Substitutions in a nanobody against a Bradyrhizobium monooxygenase family protein

The target was an antibiotic biosynthesis monooxygenase family protein from Bradyrhizobium. Its site combined a helical surface with a neighbouring strand and adjoining loops.

Target sequence: MFLRLYWSRLQPGAWEAVHDLYRRDFSRTNVPGRLGRWVTQDTNDPDCIITVTLWEDQAAIQAWESSEQYARSIVAIRPHLLGSQTVSLCEVKLEYPSGLLQALQQAAERFPLSPA

Starting nanobody, 120 residues: DVQLVESGGGLVQAGGSLGLSCAASGTISSRNLMGWYRQAPGKQREMVATSFNKKILIYADSAKGRFTISRDNAKNTVYLQMNSLKPEDTAVYYCNYLSLGYNEEFEDYWGQGTQVTVSS

The target's helical surface ran from about Glu65 to Arg78, and the strand region from Ser84 to Leu89. Numbering was sequential along each chain, without an antibody scheme. Every structure and binding outcome here was computed, not measured. Each mutant was made from the baseline, the best design up to that point, and compared with it.

Mutant 1. L33Q replaced a CDR1 leucine that rested against target Ile74. Predicted binding went down sharply, and the baseline was kept. Binder Gln33 only grazed target Arg78, while binder Phe52 shifted from target Glu65 and Ser66 toward Ile74. A polar amide was probably a poor cover for this hydrophobic part of the helix.

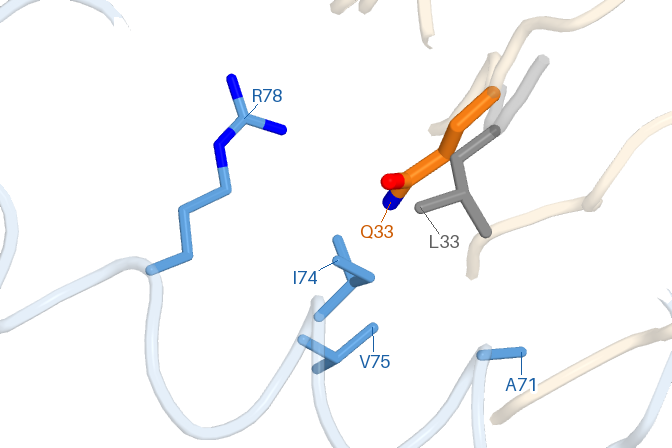
L33Q beside target Ala71, Ile74, Val75 and Arg78, with the old side chain gray, the new one orange and target residues blue. Here and below, any dashes link polar atoms that lie close in one sampled model; the text counts only contacts that most of the models share.

Mutant 2. I58F+G101F changed a CDR2 isoleucine lying against target Ala71 and Arg72, and a CDR3 glycine that brushed Val87. The mutant underperformed the baseline in predicted binding and was dropped. Binder Phe58 met target Val75 instead of its former partners, and binder Phe101 found no lasting contact. The ring at 58 may have been too bulky, although the substitutions were not separated.

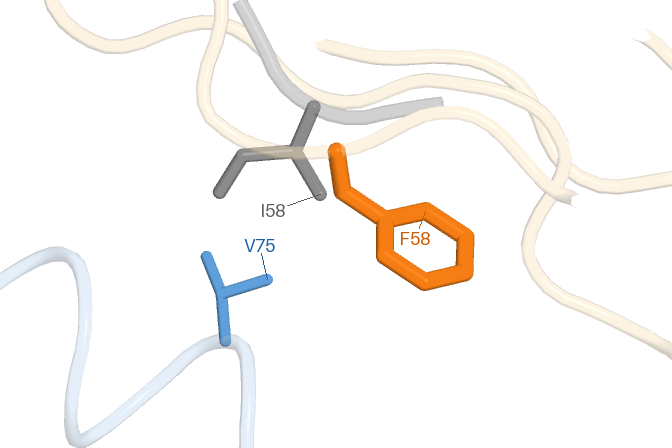
I58F near target Val75, with the old binder superimposed on the new pose.

Mutant 3. F52N+L98Y altered a CDR2 ring touching target Glu65, Ser66 and Ala71, and a CDR3 leucine against Arg78. With this pair, affinity was expected to fall, so the baseline stood. Binder Tyr98 kept target Arg78, added Ile74 and hydrogen-bonded to Gln85, but binder Asn52 hardly reached Ser66. Losing the ring at 52 plausibly outweighed any gain at 98.

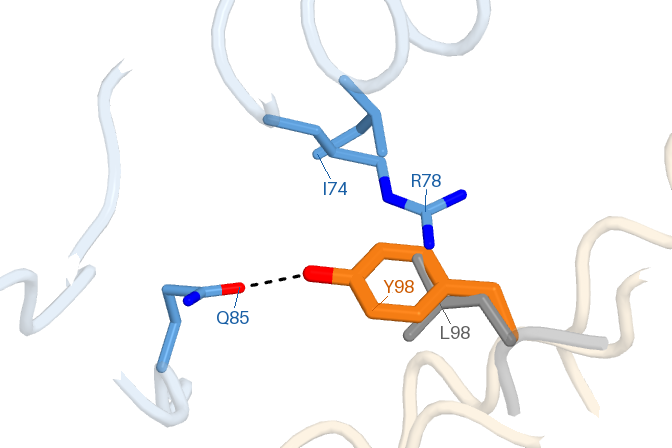
L98Y with target Ile74, Arg78 and Gln85.

Mutant 4. L33F+L98Y replaced the binder leucines that touched target Ile74 and Arg78, respectively. The pair was predicted to enhance affinity and became the baseline. Binder Phe33 spread across target Ala71, Ile74 and Val75, while binder Tyr98 again lay against Ile74 and Arg78 and hydrogen-bonded to Gln85. The larger rings probably buried the hydrophobic helix face more completely, though neither was tested alone.

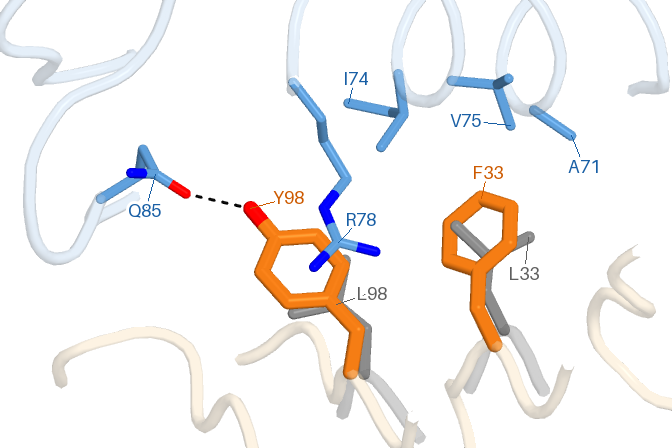
L33F+L98Y with target Ala71, Ile74, Val75, Arg78 and Gln85.

Mutant 5. I58L+G101S revisited the binder isoleucine on target Ala71 and Arg72 and the glycine near Val87. It left the nanobody an equally good binder in the model and was not adopted. Binder Leu58 kept both partners and added target Glu68, while binder Ser101 remained marginal. An aliphatic side chain of the same size apparently served just as well at 58.

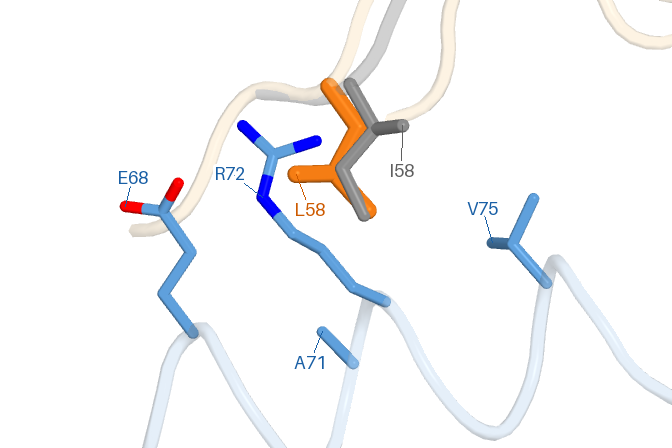
I58L with target Glu68, Ala71, Arg72 and Val75.

Mutant 6. R31G+E105M removed a CDR1 salt bridge to target Glu65 and a CDR3 glutamate lying against Ser84 and Thr86. Predicted binding stayed put, as did the baseline. Neither new residue held a stable contact, and binder Phe106 lost its backbone hydrogen bond to target Gln85, although binder Phe52 regained Glu65 and Ser66. Both charged side chains seemed dispensable, perhaps because exposed polar contacts compete with water.

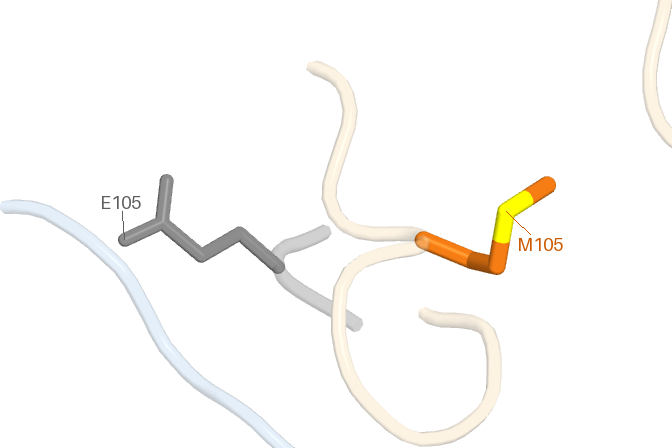
E105M, with the old binder superimposed on the new pose and no target residue near enough to draw.

Mutant 7. F52Y added a hydroxyl to the CDR2 ring, which by then sat against target Tyr70 and Ala71. This mutant outperformed the baseline in predicted binding and replaced it. Binder Tyr52 kept both contacts and hydrogen-bonded to the backbone of target Glu65, while binder Leu100 moved from Tyr70 to Gln85 and Val87. The hydroxyl likely supplied a polar anchor without sacrificing the ring's packing, a combination that asparagine had not offered.

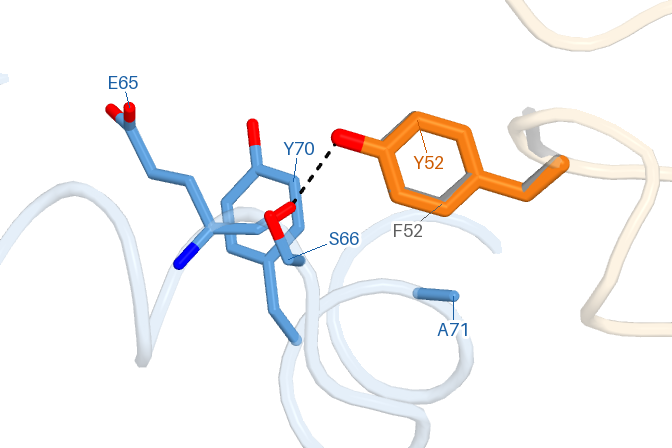
F52Y with target Glu65, Ser66, Tyr70 and Ala71.

Mutant 8. R31S+Y102I changed the binder arginine, then hydrogen-bonded to target Ser66 and the Glu65 backbone, and a CDR3 tyrosine that bonded to Glu65 and touched Val87 and Leu89. Affinity was expected to hold steady, and the pair was not retained. Binder Ser31 had no persistent partner, and binder Ile102 kept only target Leu89. The contacts did not explain why these losses cost so little.

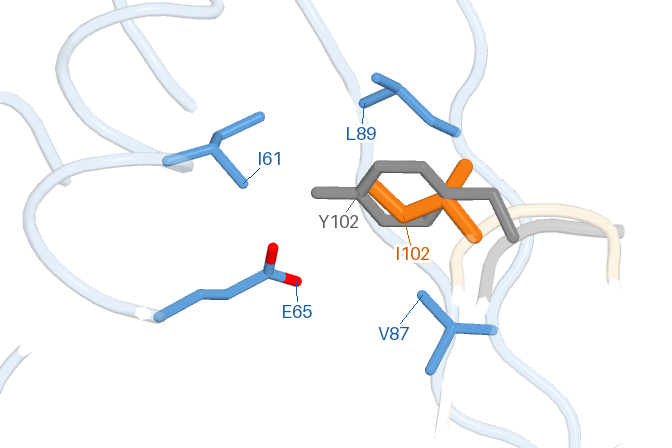
Y102I with target Ile61, Glu65, Val87 and Leu89.

Mutant 9. F33Q+N103F replaced the binder ring on target Ala71 and Ile74, and a CDR3 asparagine whose backbone paired with that of Val87. The pair was predicted to reduce affinity greatly and was discarded. Binder Gln33 still touched target Ile74 and hydrogen-bonded to the Ala71 backbone. Binder Phe103 kept the pairing and added target Ser88. Given mutant 1, glutamine was the likelier cause, its hydrogen bond seemingly a poor exchange for hydrophobic cover.

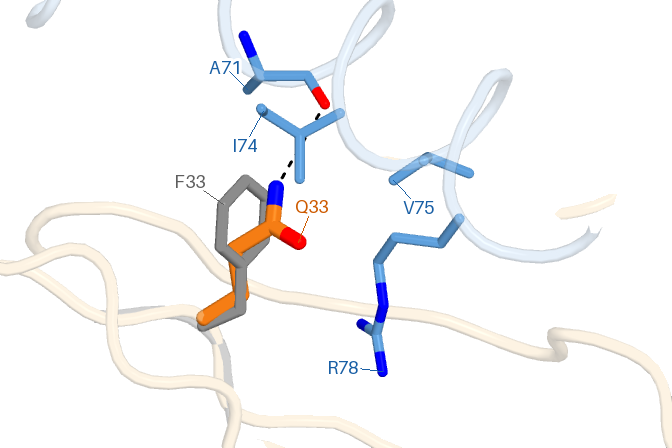
F33Q with target Ala71, Ile74, Val75 and Arg78.

Mutant 10. R31Y+D108W changed the binder arginine beside target Glu65 and Ser66, and the CDR3 aspartate that formed a salt bridge with Arg78. It left the nanobody a much weaker binder in the model, so the baseline remained. Binder Tyr31 hydrogen-bonded to target Ser66. Binder Trp108 merely leaned on target Arg78, which also lost its hydrogen bonds from binder Tyr37 and Asn96. Since position 31 had tolerated other changes, the collapse of this polar network was the more probable cause.

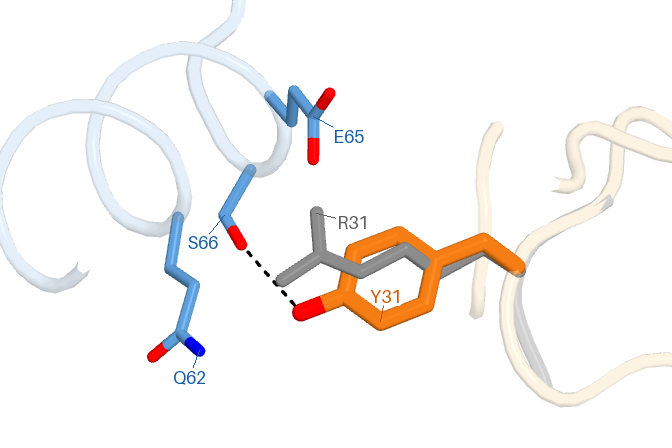
R31Y with target Gln62, Glu65 and Ser66.

Mutant 11. Y98P replaced the binder tyrosine that contacted target Ile74 and Arg78 and hydrogen-bonded to Gln85. Predicted binding went down steeply, and the substitution was dropped. Binder Pro98 retained only target Arg78, and binder Phe106 lost Gly83, Ser84 and its backbone bond to Gln85. Proline, short and lacking a backbone NH, probably both uncovered the helix and distorted CDR3.

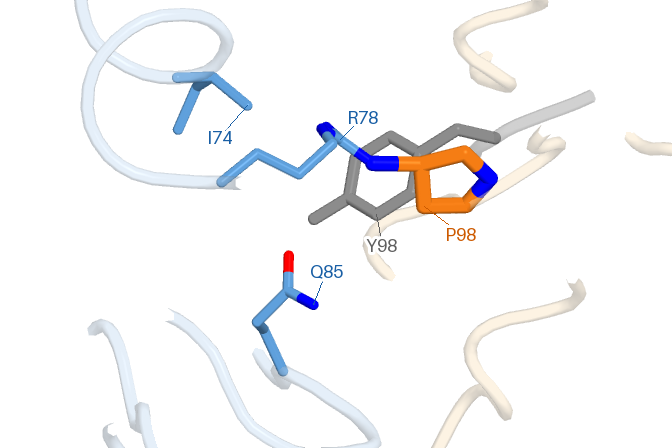
Y98P with target Ile74, Arg78 and Gln85.

Mutant 12. N103H+F106S changed the CDR3 residues whose backbones paired with target Val87 and Gln85, respectively; the phenylalanine also lay along Gly83 and Ser84. The mutant was predicted to outperform the baseline and was carried forward. Both pairings survived. Binder His103 added contact with target Ser88 and Leu89 and a hydrogen bond to the Leu89 backbone, while binder Ser106 added one to the Gln85 backbone. These side chains probably fastened the loop more firmly along the strand, but their separate shares were unknown.

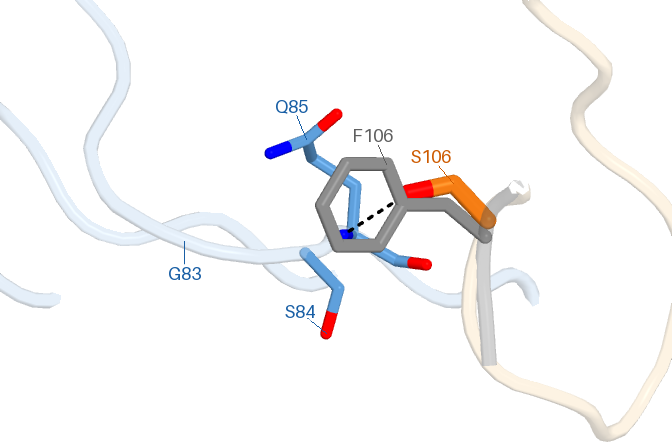
F106S with target Gly83, Ser84 and Gln85.

Mutant 13. I58A+S106T shortened the binder isoleucine covering target Ala71, Arg72 and Val75, and added a methyl to the serine bonded to Gln85. Affinity was expected to fall with this pair, which was set aside. Binder Thr106 reproduced the serine's contacts, but binder Ala58 scarcely reached target Arg72. Binder Ile56 left target Ser67 and Glu68 as binder Leu57 moved onto Ala71 and Arg72. Lost bulk at 58, and the accompanying CDR2 shift, seemed the likelier explanation.

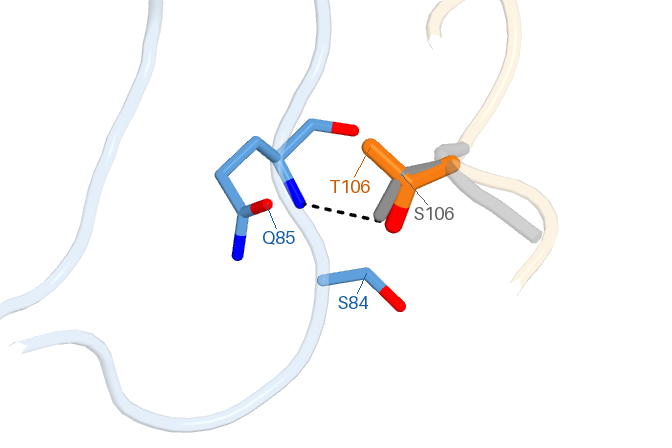
S106T with target Ser84 and Gln85.

Mutant 14. F33W+D108N altered the binder ring on target Ala71, Ile74 and Val75, and the aspartate paired with Arg78. The pair was predicted to preserve affinity, and the baseline was unchanged. Binder Trp33 traded target Val75 for Tyr70 and hydrogen-bonded to the Ala71 backbone. Binder Asn108 held target Arg78 through a hydrogen bond. Position 33 apparently had room for a larger ring, and a small polar partner for the arginine seemed sufficient without a charge.

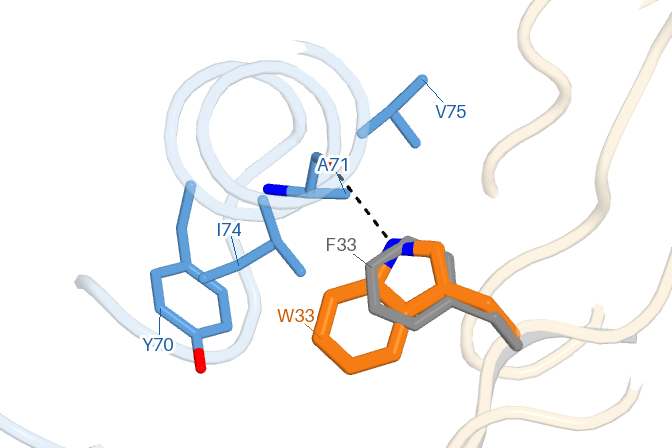
F33W with target Tyr70, Ala71, Ile74 and Val75.

Mutant 15. Y98F removed the binder hydroxyl that bonded to target Gln85 from the ring against Ile74 and Arg78. It left the nanobody an equally good binder by prediction, and tyrosine stayed. Binder Phe98 touched all the same residues without the hydrogen bond. Together with the proline result, this suggested that the ring mattered more than its hydroxyl.

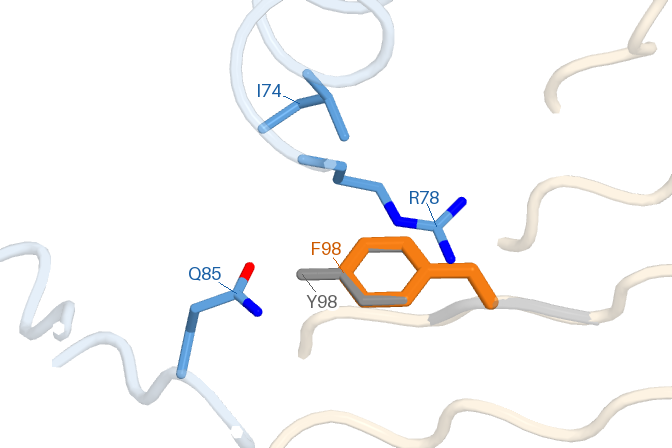
Y98F with target Ile74, Arg78 and Gln85.

Mutant 16. I56H+S106L changed a CDR2 isoleucine against target Ser67 and Glu68, and the binder serine bonded to Gln85. Predicted binding went down, and the baseline was kept. Binder His56 retained its partners and gained hydrogen bonds to the backbone of target Ser66 and Glu68. Binder Leu106 kept the backbone pairing but lacked the side-chain bond, and binder Glu105 left target Ser84 and Thr86. The missing hydroxyl at 106 may have been responsible, though a cost from the histidine could not be excluded.

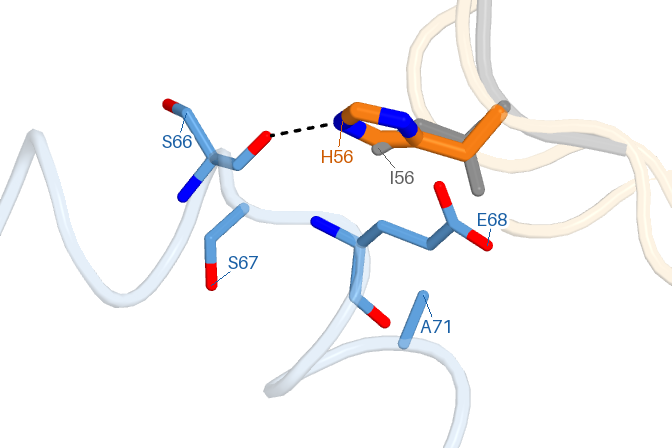
I56H with target Ser66, Ser67, Glu68 and Ala71.

Mutant 17. L57F enlarged a CDR2 leucine that only skimmed target Arg72. The mutant performed like the baseline in the prediction and was not adopted. Binder Phe57 was just as peripheral, so its extra surface probably had nothing to bury.

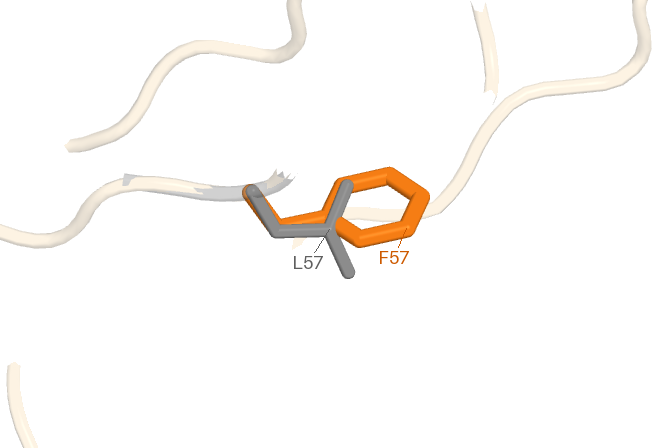
L57F, with no target residue close enough to draw.

Mutant 18. L57V shortened the same binder leucine at the edge of target Arg72. Affinity was expected to hold steady, and leucine stayed. Binder Val57 remained marginal, while binder Arg31 gained hydrogen bonds to target Ser66 and the Gln62 backbone without evident benefit. Side-chain size at 57 appeared to matter little.

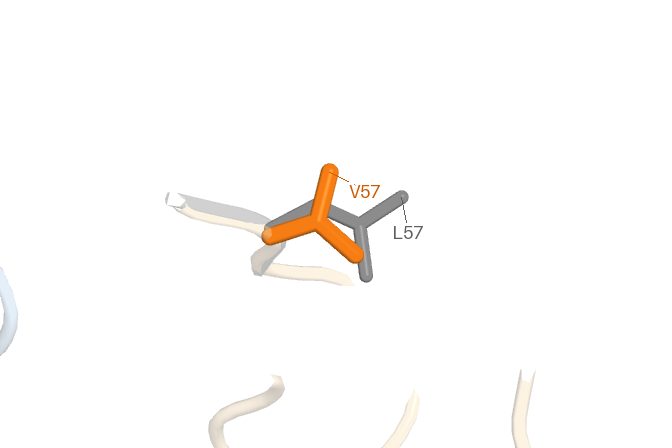
L57V, with no target residue within drawing range.

Mutant 19. G101I put a branched side chain on the CDR3 glycine that brushed target Val87. It was predicted to preserve affinity and was not carried forward. Binder Ile101 hardly engaged target Val87, and binder Leu100 lost Thr86. As with serine and phenylalanine, the side chain probably pointed away from useful target surface.

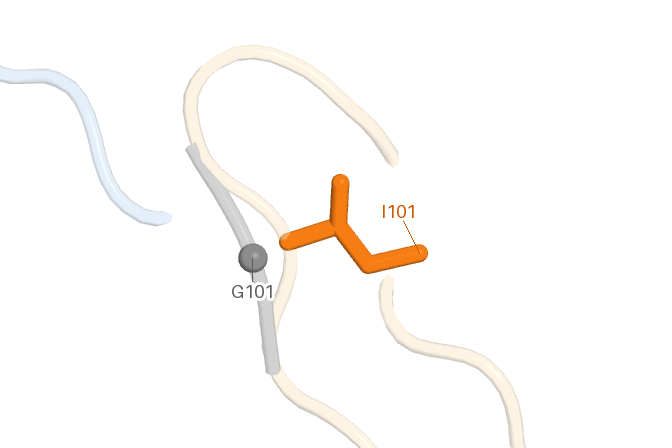
G101I, with no target residue near enough to show.

The best design overall was mutant 12, carrying L33F+F52Y+L98Y+N103H+F106S. It was predicted to bind far better than the starting nanobody, and its interface was modelled with confidence.

Final sequence: DVQLVESGGGLVQAGGSLGLSCAASGTISSRNFMGWYRQAPGKQREMVATSYNKKILIYADSAKGRFTISRDNAKNTVYLQMNSLKPEDTAVYYCNYYSLGYHEESEDYWGQGTQVTVSS

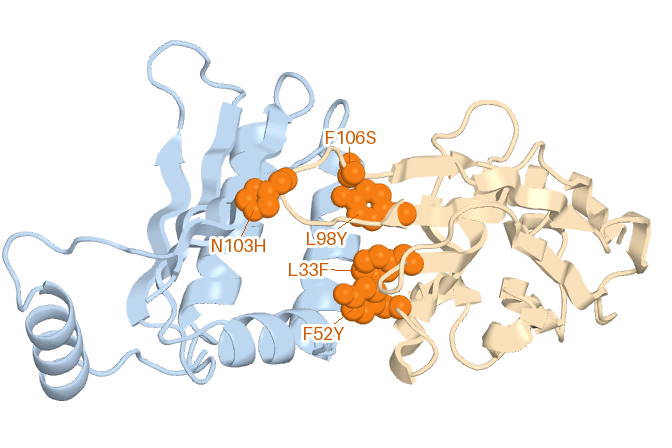
The final complex, with the target pale blue, the binder pale orange and side chains that differ from the start as orange spheres.

On the target's helical surface, the predictions favored aromatic rings at binder positions 33 and 98, covering target Ala71, Ile74, Val75 and Arg78. They favored tyrosine at binder 52, against target Tyr70 and Ala71 with a hydrogen bond to the Glu65 backbone, and isoleucine or leucine at binder 58. Target Arg78 appeared to need its polar partners, binder Tyr37, Asn96 and either aspartate or asparagine at 108.

Along the strand, the predictions favored CDR3 backbone pairing with target Gln85 and Val87, supported by binder His103 and Ser106 together. Binder positions 31, 57, 101, 102 and 105 accepted at least some substitutions with little predicted effect. The clearest things to avoid were glutamine at binder 33 and proline at 98. On evidence from paired substitutions only, the predictions also disfavored asparagine at 52, alanine or phenylalanine at 58, leucine at 106 and tryptophan at 108.